Designing a nanobody against a LysR-type helix-turn-helix protein

The target is an HTH lysR-type domain-containing protein from Limosilactobacillus reuteri.

Target sequence: MKEVTKMNLSQLKYFTEVVKTMNMTKAATKLHVAQPSISRSIRELENELGVSLFIRQGKKLILTAQGNYFLR

Starting nanobody, numbered sequentially along the chain: QVQLQESGGGLVQPGGSLRLSCAASGFTIEAYVAGWFRQAPGKEREFVAASISLLDRTNYADSVKGRFTISTDNAKNTVYLQMNSLNSGDTAVYYCAAKGFFSRGIRNPAAYQYWGQGTQVTVSS

Predicted structure:
Amino acid sequence: MKEVTKMNLSQLKYFTEVVKTMNMTKAATKLHVAQPSISRSIRELENELGVSLFIRQGKKLILTAQGNYFLR
Amino acid sequence: QVQLQESGGGLVQPGGSLRLSCAASGFTIEAYVAGWFRQAPGKEREFVAASISLLDRTNYADSVKGRFTISTDNAKNTVYLQMNSLNSGDTAVYYCAAKGFFSRGIRNPAAYQYWGQGTQVTVSS
């Protein structure tokens, strides 16, 4: 029996900090990690889920409808 | 081995208070959405409250808002439900539950993978 893919706590902390700041650079600063590490972790998470969690609208980062659905 | 264990239920007079506890083992509750549900005899299981501790967000059913407070002590891997101003409509078995962060809907019991056995809360008539 295959287990459902478990999200590790670091992936979730990266995701949730981006949700709180809506800015990958600010999230990286708060978490004391490199911004590419957060961006890569978000991309891997999106690939695992098969949906986009964030999109850019102009210069702003926006949580998608799918991203909001998981949080409501 | 994953377990959720509720405690703190009992008999209370109308207007009284109870605090329910839910100890999690075999997983880290912080990485999940923690929820409380309740079920009265002859009724469907209904949503009471949920906490997304990584986002500092809480969600309450309208019927309990202002009277109940969900909280999480991540160091103790434990979830609490403080219930104040209890009335007869609050009589039910209360269940603690945990939902994967990216499963469906916070209020939907089908979204929750882990469940406790429940603790009875009875508000005397």
């Amino acid at each position: 029996m295959k287990e459902v893919t478990k999200m590790n706590l670091s992936q979730l902390k990266y995701f949730t900090e981006v949700v709180k700041t809506m800015n990958m650079t600010k999230a990286a600063t708060k978490l004391h990690v490199a911004q590419p590490s957060i961006s890569r972790s978000i991309r891997e998470l999106e690939n695992e889920l098969g949906v986009s969690l964030f999109i850019r609208q102009g210069k702003k980062l926006i949580l998608t409808a799918q991203g909001n659905y998981f949080l409501r | 081995q994953v377990q959720l264990q509720e405690s703190g239920g009992g008999l209370v007079q109308p207007g009284g208070s109870l605090r329910l506890s839910c100890a999690a083992s075999g997983f880290t509750i912080e990485a999940y959405v923690a929820g409380w549900f309740r079920q009265a005899p002859g009724k469907e299981r209904e949503f009471v409250a949920a906490s997304i501790s990584l986002l500092d967000r809480t969600n309450y059913a309208d019927s309990v808002k202002g009277r109940f407070t969900i909280s999480t002590d991540n160091a103790k891997n434990t979830v609490y439900l403080q219930m104040n101003s209890l009335n007869s409509g609050d009589t039910a078995v209360y269940y603690c539950a945990a939902k994967g962060f990216f499963s469906r809907g916070i209020r939907n019991p089908a979204a929750y993978q882990y469940w406790g056995q429940g603790t009875q809360v009875t508000v005397s008539s």

None of these binders has been made or tested, and every structure and binding effect is a computed prediction.

1. Is the pair L55->H and F101->I predicted to enhance, reduce or preserve affinity? Result: Predicted to reduce it, relative to the starting nanobody, which remains the template for the next variant. The binder's L55 (CDR2) originally rests on target T16, V19 and L71, while its F101 (CDR3) covers L12, F15, T16 and L71. H55 reaches only F70 and L71, and I101 only F70. The pose shifts, and although some new contacts form, binder L54 loses T16 and its backbone hydrogen bond to K20. A more polar residue and a smaller one probably cover this largely hydrophobic surface less well, though their effects cannot be separated.

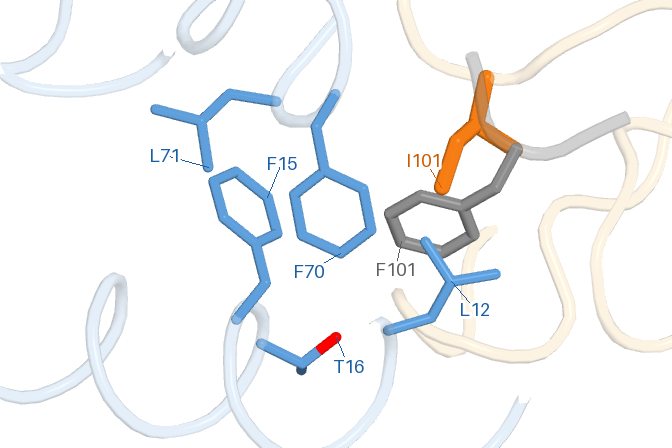
F101->I beside target L12, F15, T16, F70 and L71, with the old side chain gray, the new one orange and the target's residues blue. Dashes in these pictures mark polar contacts in a single prediction; the text counts only contacts that most of the models share.

2. Do F102->L and G105->N, both in CDR3, leave predicted affinity intact? Result: No, it drops sharply. In the template, binder F102 fills a hydrophobic pocket of target M7, L12, F15, L45, L49, L53 and F70, while G105 only grazes Y69 and R72. The variant has no reliable pose. Leucine may underfill the pocket, or the loop may need glycine's flexibility.

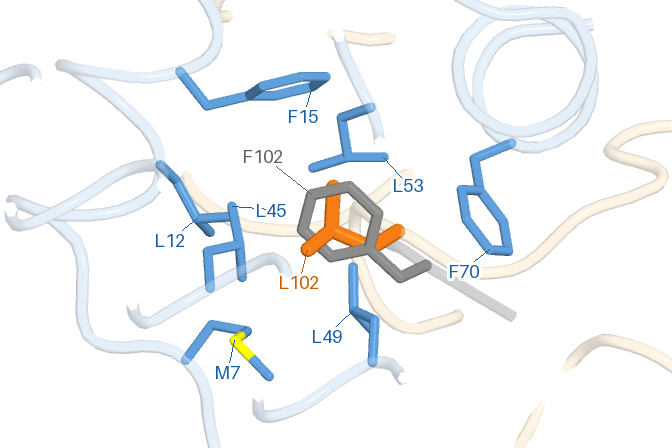
F102->L, laid onto the template's pose, among target M7, L12, F15, L45, L49, L53 and F70.

3. What's the likely effect of A31->M in CDR1? Result: Likely no real change in binding. Alanine hardly reaches target L9 and L12, whereas the longer methionine lies against both and against N8. Binder K99 also gains a hydrogen bond to the backbone of target F70. The extra contacts bring no clear benefit, so the template keeps alanine.

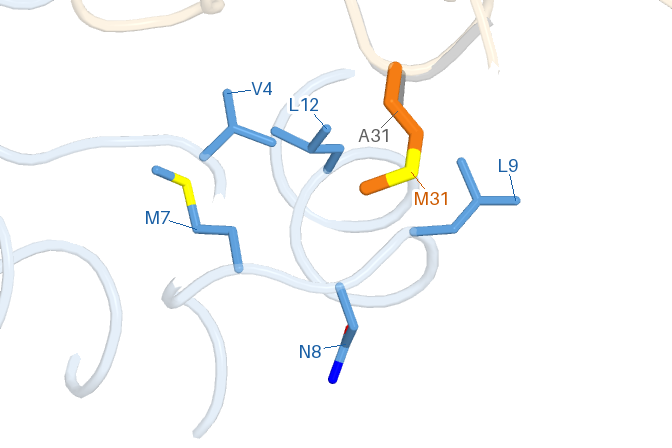
A31->M near target V4, M7, N8, L9 and L12.

4. Should we expect L54->F in CDR2 to leave binding intact, or change it? Result: The prediction is a change, much for the worse. Binder L54 sits against L12, K13 and T16 on a target helix, with a backbone hydrogen bond to K20. With phenylalanine, no dependable pose emerges. The rigid ring is plausibly too bulky for this spot.

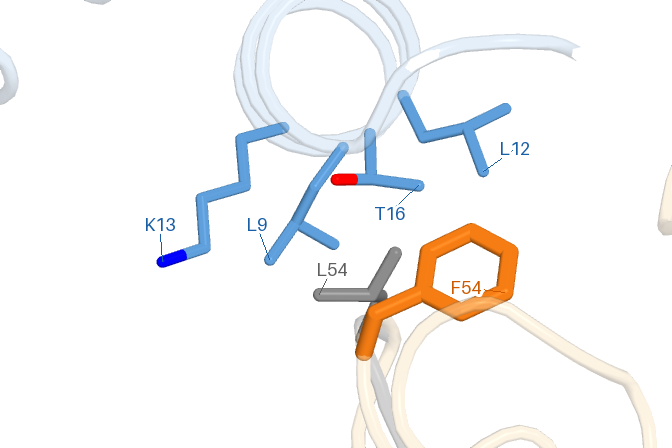
L54->F, laid onto the template's pose, beside target L9, L12, K13 and T16.

5. Is F102->M expected to enhance, reduce or preserve affinity? Result: Expected to reduce it greatly. The variant cannot be placed on the target with confidence. Methionine is hydrophobic, but its thin, flexible chain is probably a poor stand-in for a broad ring in the target's pocket.

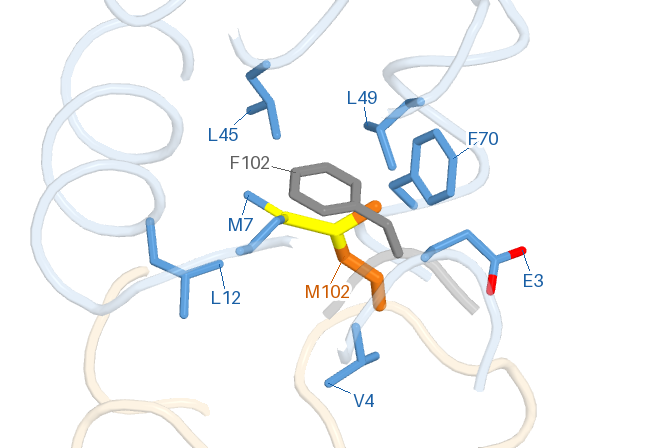
F102->M near target E3, V4, M7, L12, L45, L49 and F70.

6. Does predicted affinity survive L54->F together with F102->Y? Result: No, it falls steeply, and the pose is uncertain. Tyrosine keeps the ring but would bring a hydroxyl into a greasy pocket. Since L54->F is already damaging alone, this variant cannot tell us whether tyrosine is tolerated.

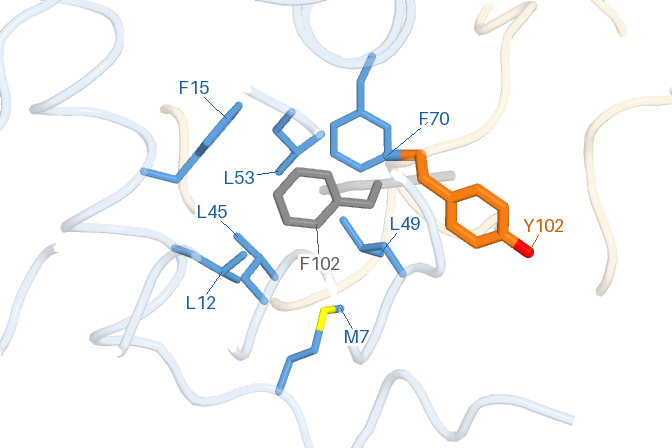
F102->Y among target M7, L12, F15, L45, L49, L53 and F70.

7. What is R104->P in CDR3 likely to do? Result: Likely a gain in binding, and this variant becomes the template. Arginine and proline both lean on target Y69, so the partner is unchanged. Proline's ring suits an aromatic face, and its restricted backbone may help hold CDR3 in its bound shape.

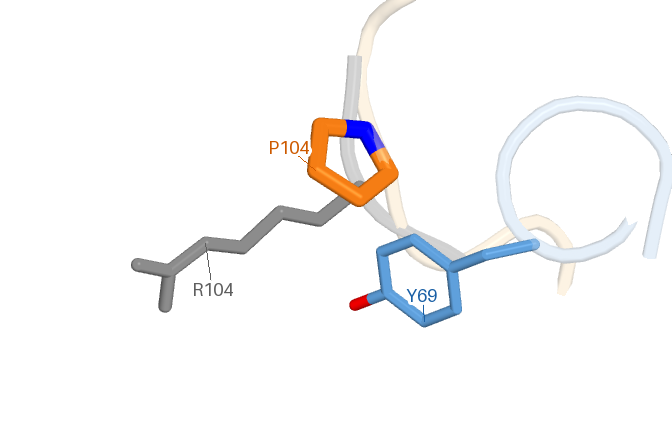
R104->P beside target Y69.

8. Should we expect A31->M with G100->K to preserve binding, or change it? Result: A predicted change for the better, and both substitutions join P104 in the template. M31 again extends alanine's faint contact into packing against target N8, L9 and L12. In CDR3, G100 only brushes target T5, and K100 has no lasting partner. Binder E30 also picks up target L9, and F102 regains L53. A31->M alone was neutral in the earlier template, and G100->K is not tried alone, so the credit belongs to the pair.

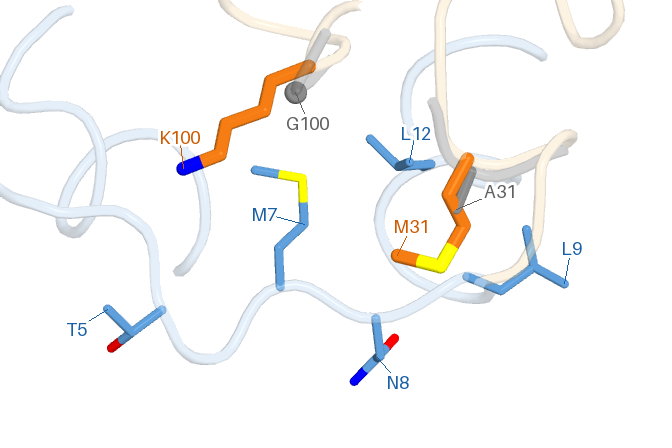
A31->M and G100->K near target T5, M7, N8, L9 and L12.

9. Is I106->T in CDR3 predicted to enhance, reduce or preserve affinity? Result: Predicted to roughly preserve it, and the template keeps isoleucine. Both residues form a backbone-to-backbone hydrogen bond with target R72. Threonine trades packing against R72 for a further hydrogen bond to its backbone, and binder P104 gains contact with target F70. The exchange appears about even.

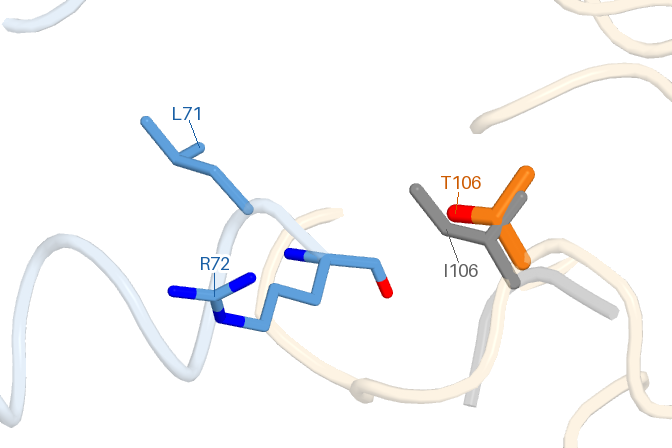
I106->T beside target L71 and R72.

10. Does F102->R leave the modelled affinity intact? Result: No, it drops heavily, and no credible pose is found. Putting a charge among the target's leucines and phenylalanines would mean stripping away its water with little in return, which probably explains the loss.

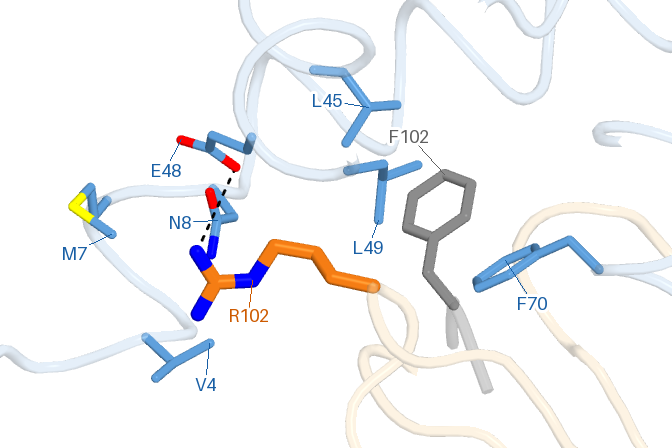
F102->R near target V4, M7, N8, L45, E48, L49 and F70.

11. What's the likely effect of I52->N in CDR2? Result: Likely a gain in binding, and N52 is carried into the template. By this stage binder I52 only skims target L71, and asparagine makes no persistent contact. The contacts do not explain the gain, though a polar residue might better suit the loop here.

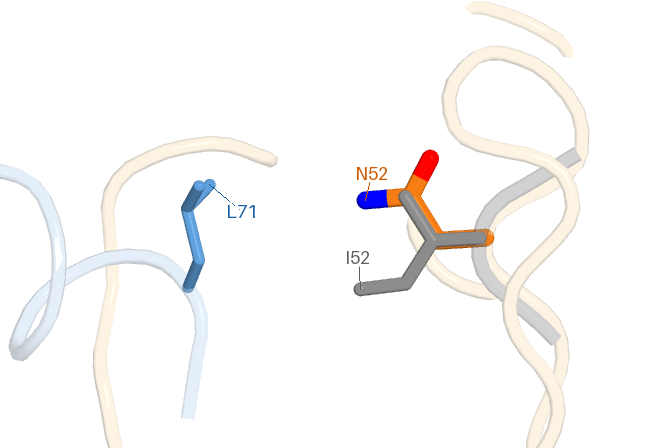
I52->N near target L71.

12. Should we expect F102->M to preserve or change binding in this newer template? Result: A large change for the worse is predicted. This time there is a pose to inspect. Methionine keeps target M7, F15 and F70 but loses L12, L45, L49 and L53, supporting the idea that it fills only part of the pocket.

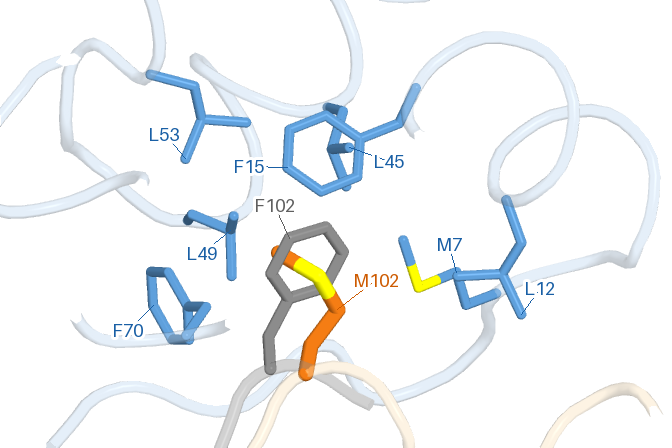
F102->M among target M7, L12, F15, L45, L49, L53 and F70.

13. Is F102->L alone expected to enhance, reduce or preserve affinity? Result: Expected to reduce it severely. Leucine touches target M7, F15, L45 and F70 but no longer reaches L12, L49 or L53. The loss needs no help from G105->N, and it suggests that the pocket demands size and shape as well as hydrophobicity.

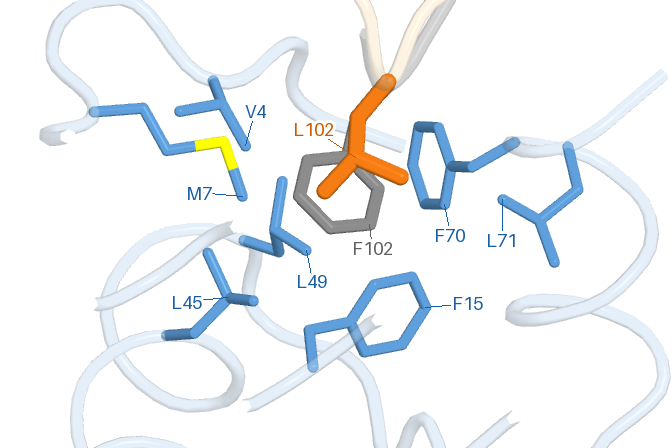
F102->L near target V4, M7, F15, L45, L49, F70 and L71.

14. Does L54->F leave predicted affinity intact in the current template? Result: No, it plunges. As in variant 4, leucine's seat on target L12, K13 and T16 gives way to an unresolved pose. The substitutions adopted since then have apparently not made room for a ring.

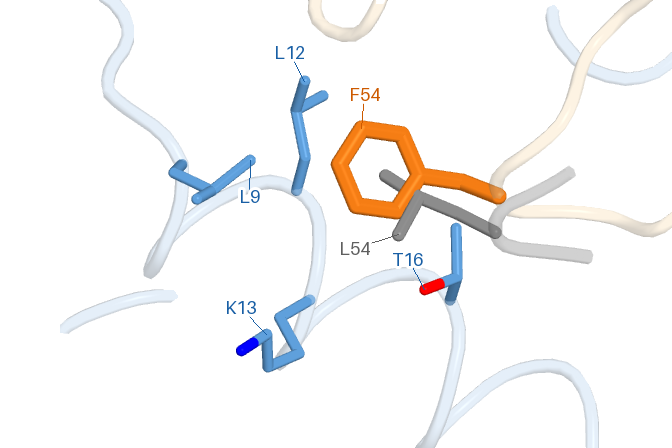
L54->F beside target L9, L12, K13 and T16.

15. What is R57->G in CDR2 likely to do? Result: Likely a loss in binding. Arginine is only in marginal contact with target V19 and L71, and glycine has no stable contact, although binder L54 gains target L9. So little is lost directly that the cause may lie in the loop, which glycine could loosen.

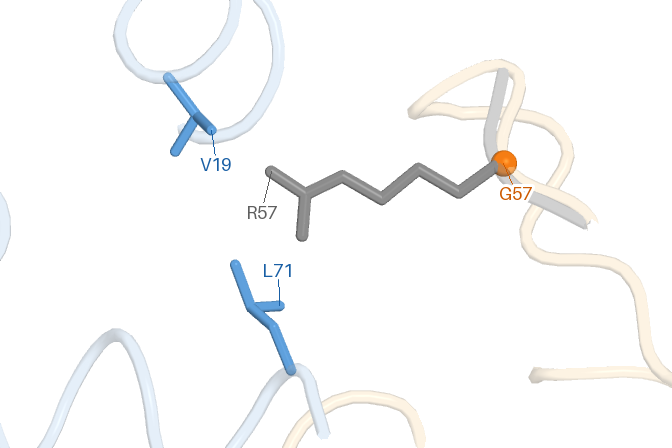
R57->G near target V19 and L71.

16. Should we expect L54->Q to preserve binding, or change it? Result: The prediction is a change, far for the worse. Glutamine keeps target L12, T16 and the backbone hydrogen bond to K20, but loses K13. Binder F102 also slips off target L12. With both a polar amide and a larger ring faring badly, this position seems to need leucine's compact, nonpolar shape.

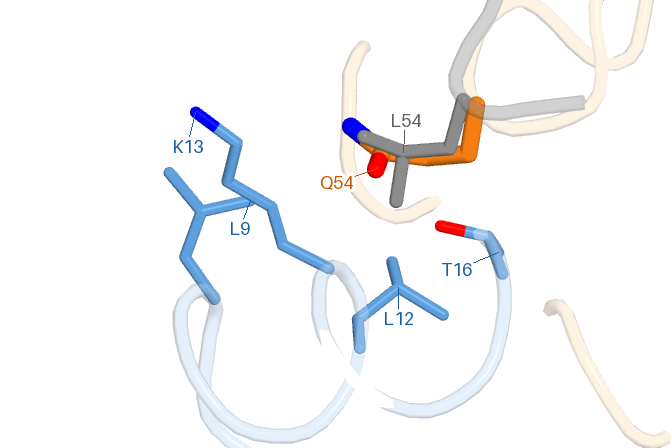
L54->Q beside target L9, L12, K13 and T16.

17. Is L55->R with F102->L predicted to enhance, reduce or preserve affinity? Result: Predicted to reduce it drastically, with no trustworthy pose. Arginine would put a charge where binder L55 meets target T16, V19 and L71. However, F102->L alone already causes a large loss, so the arginine's share is unknown.

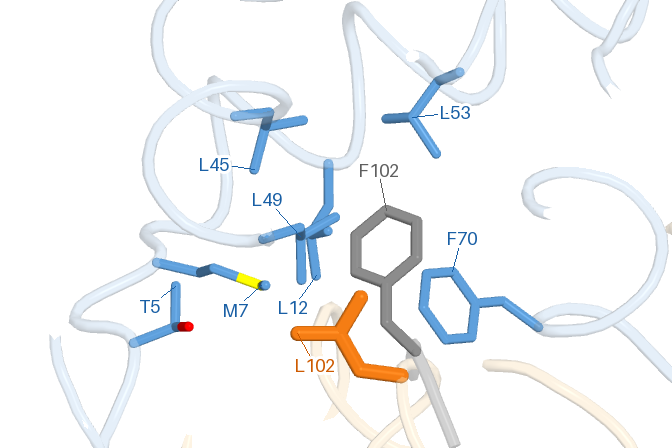
F102->L, laid onto the template's pose, near target T5, M7, L12, L45, L49, L53 and F70.

The best design is variant 11, which carries A31->M, I52->N, G100->K and R104->P. It is predicted to bind far better than the starting nanobody, and its modelled interface is moderately confident.

Final sequence: QVQLQESGGGLVQPGGSLRLSCAASGFTIEMYVAGWFRQAPGKEREFVAASNSLLDRTNYADSVKGRFTISTDNAKNTVYLQMNSLNSGDTAVYYCAAKKFFSPGIRNPAAYQYWGQGTQVTVSS

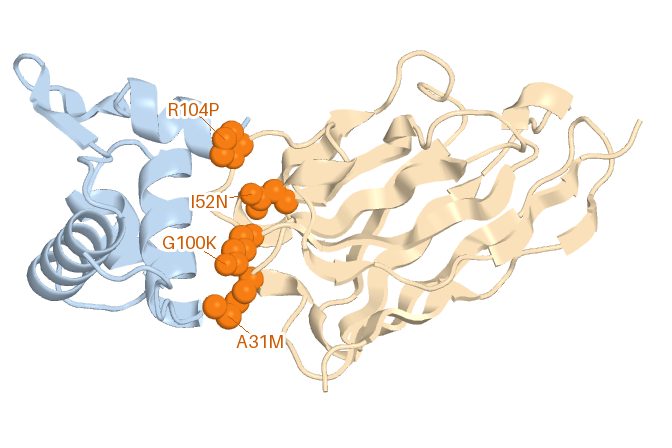
The final complex, with the target pale blue, the binder pale orange and the side chains that differ from the start as orange spheres.

For this target, the predictions favor a preserved hydrophobic core. They call for phenylalanine at binder position 102, filling the pocket of target M7, L12, F15, L45, L49, L53 and F70, and leucine at 54, against target L12, K13 and T16. Binder L55 and F101 cover the neighboring surface around target T16 and L71 and look worth keeping, though neither is changed alone. The binder's D56 adds a salt bridge to target K20, while the backbones of G105 and I106 hydrogen-bond to target R72.

The predicted gains come from around that core: proline at binder position 104 against target Y69, asparagine at 52, and methionine at 31 paired with lysine at 100. Position 106 accepts isoleucine or threonine. The predictions argue against leucine, methionine or arginine at 102, phenylalanine or glutamine at 54, glycine at 57, and the combination of H55 with I101.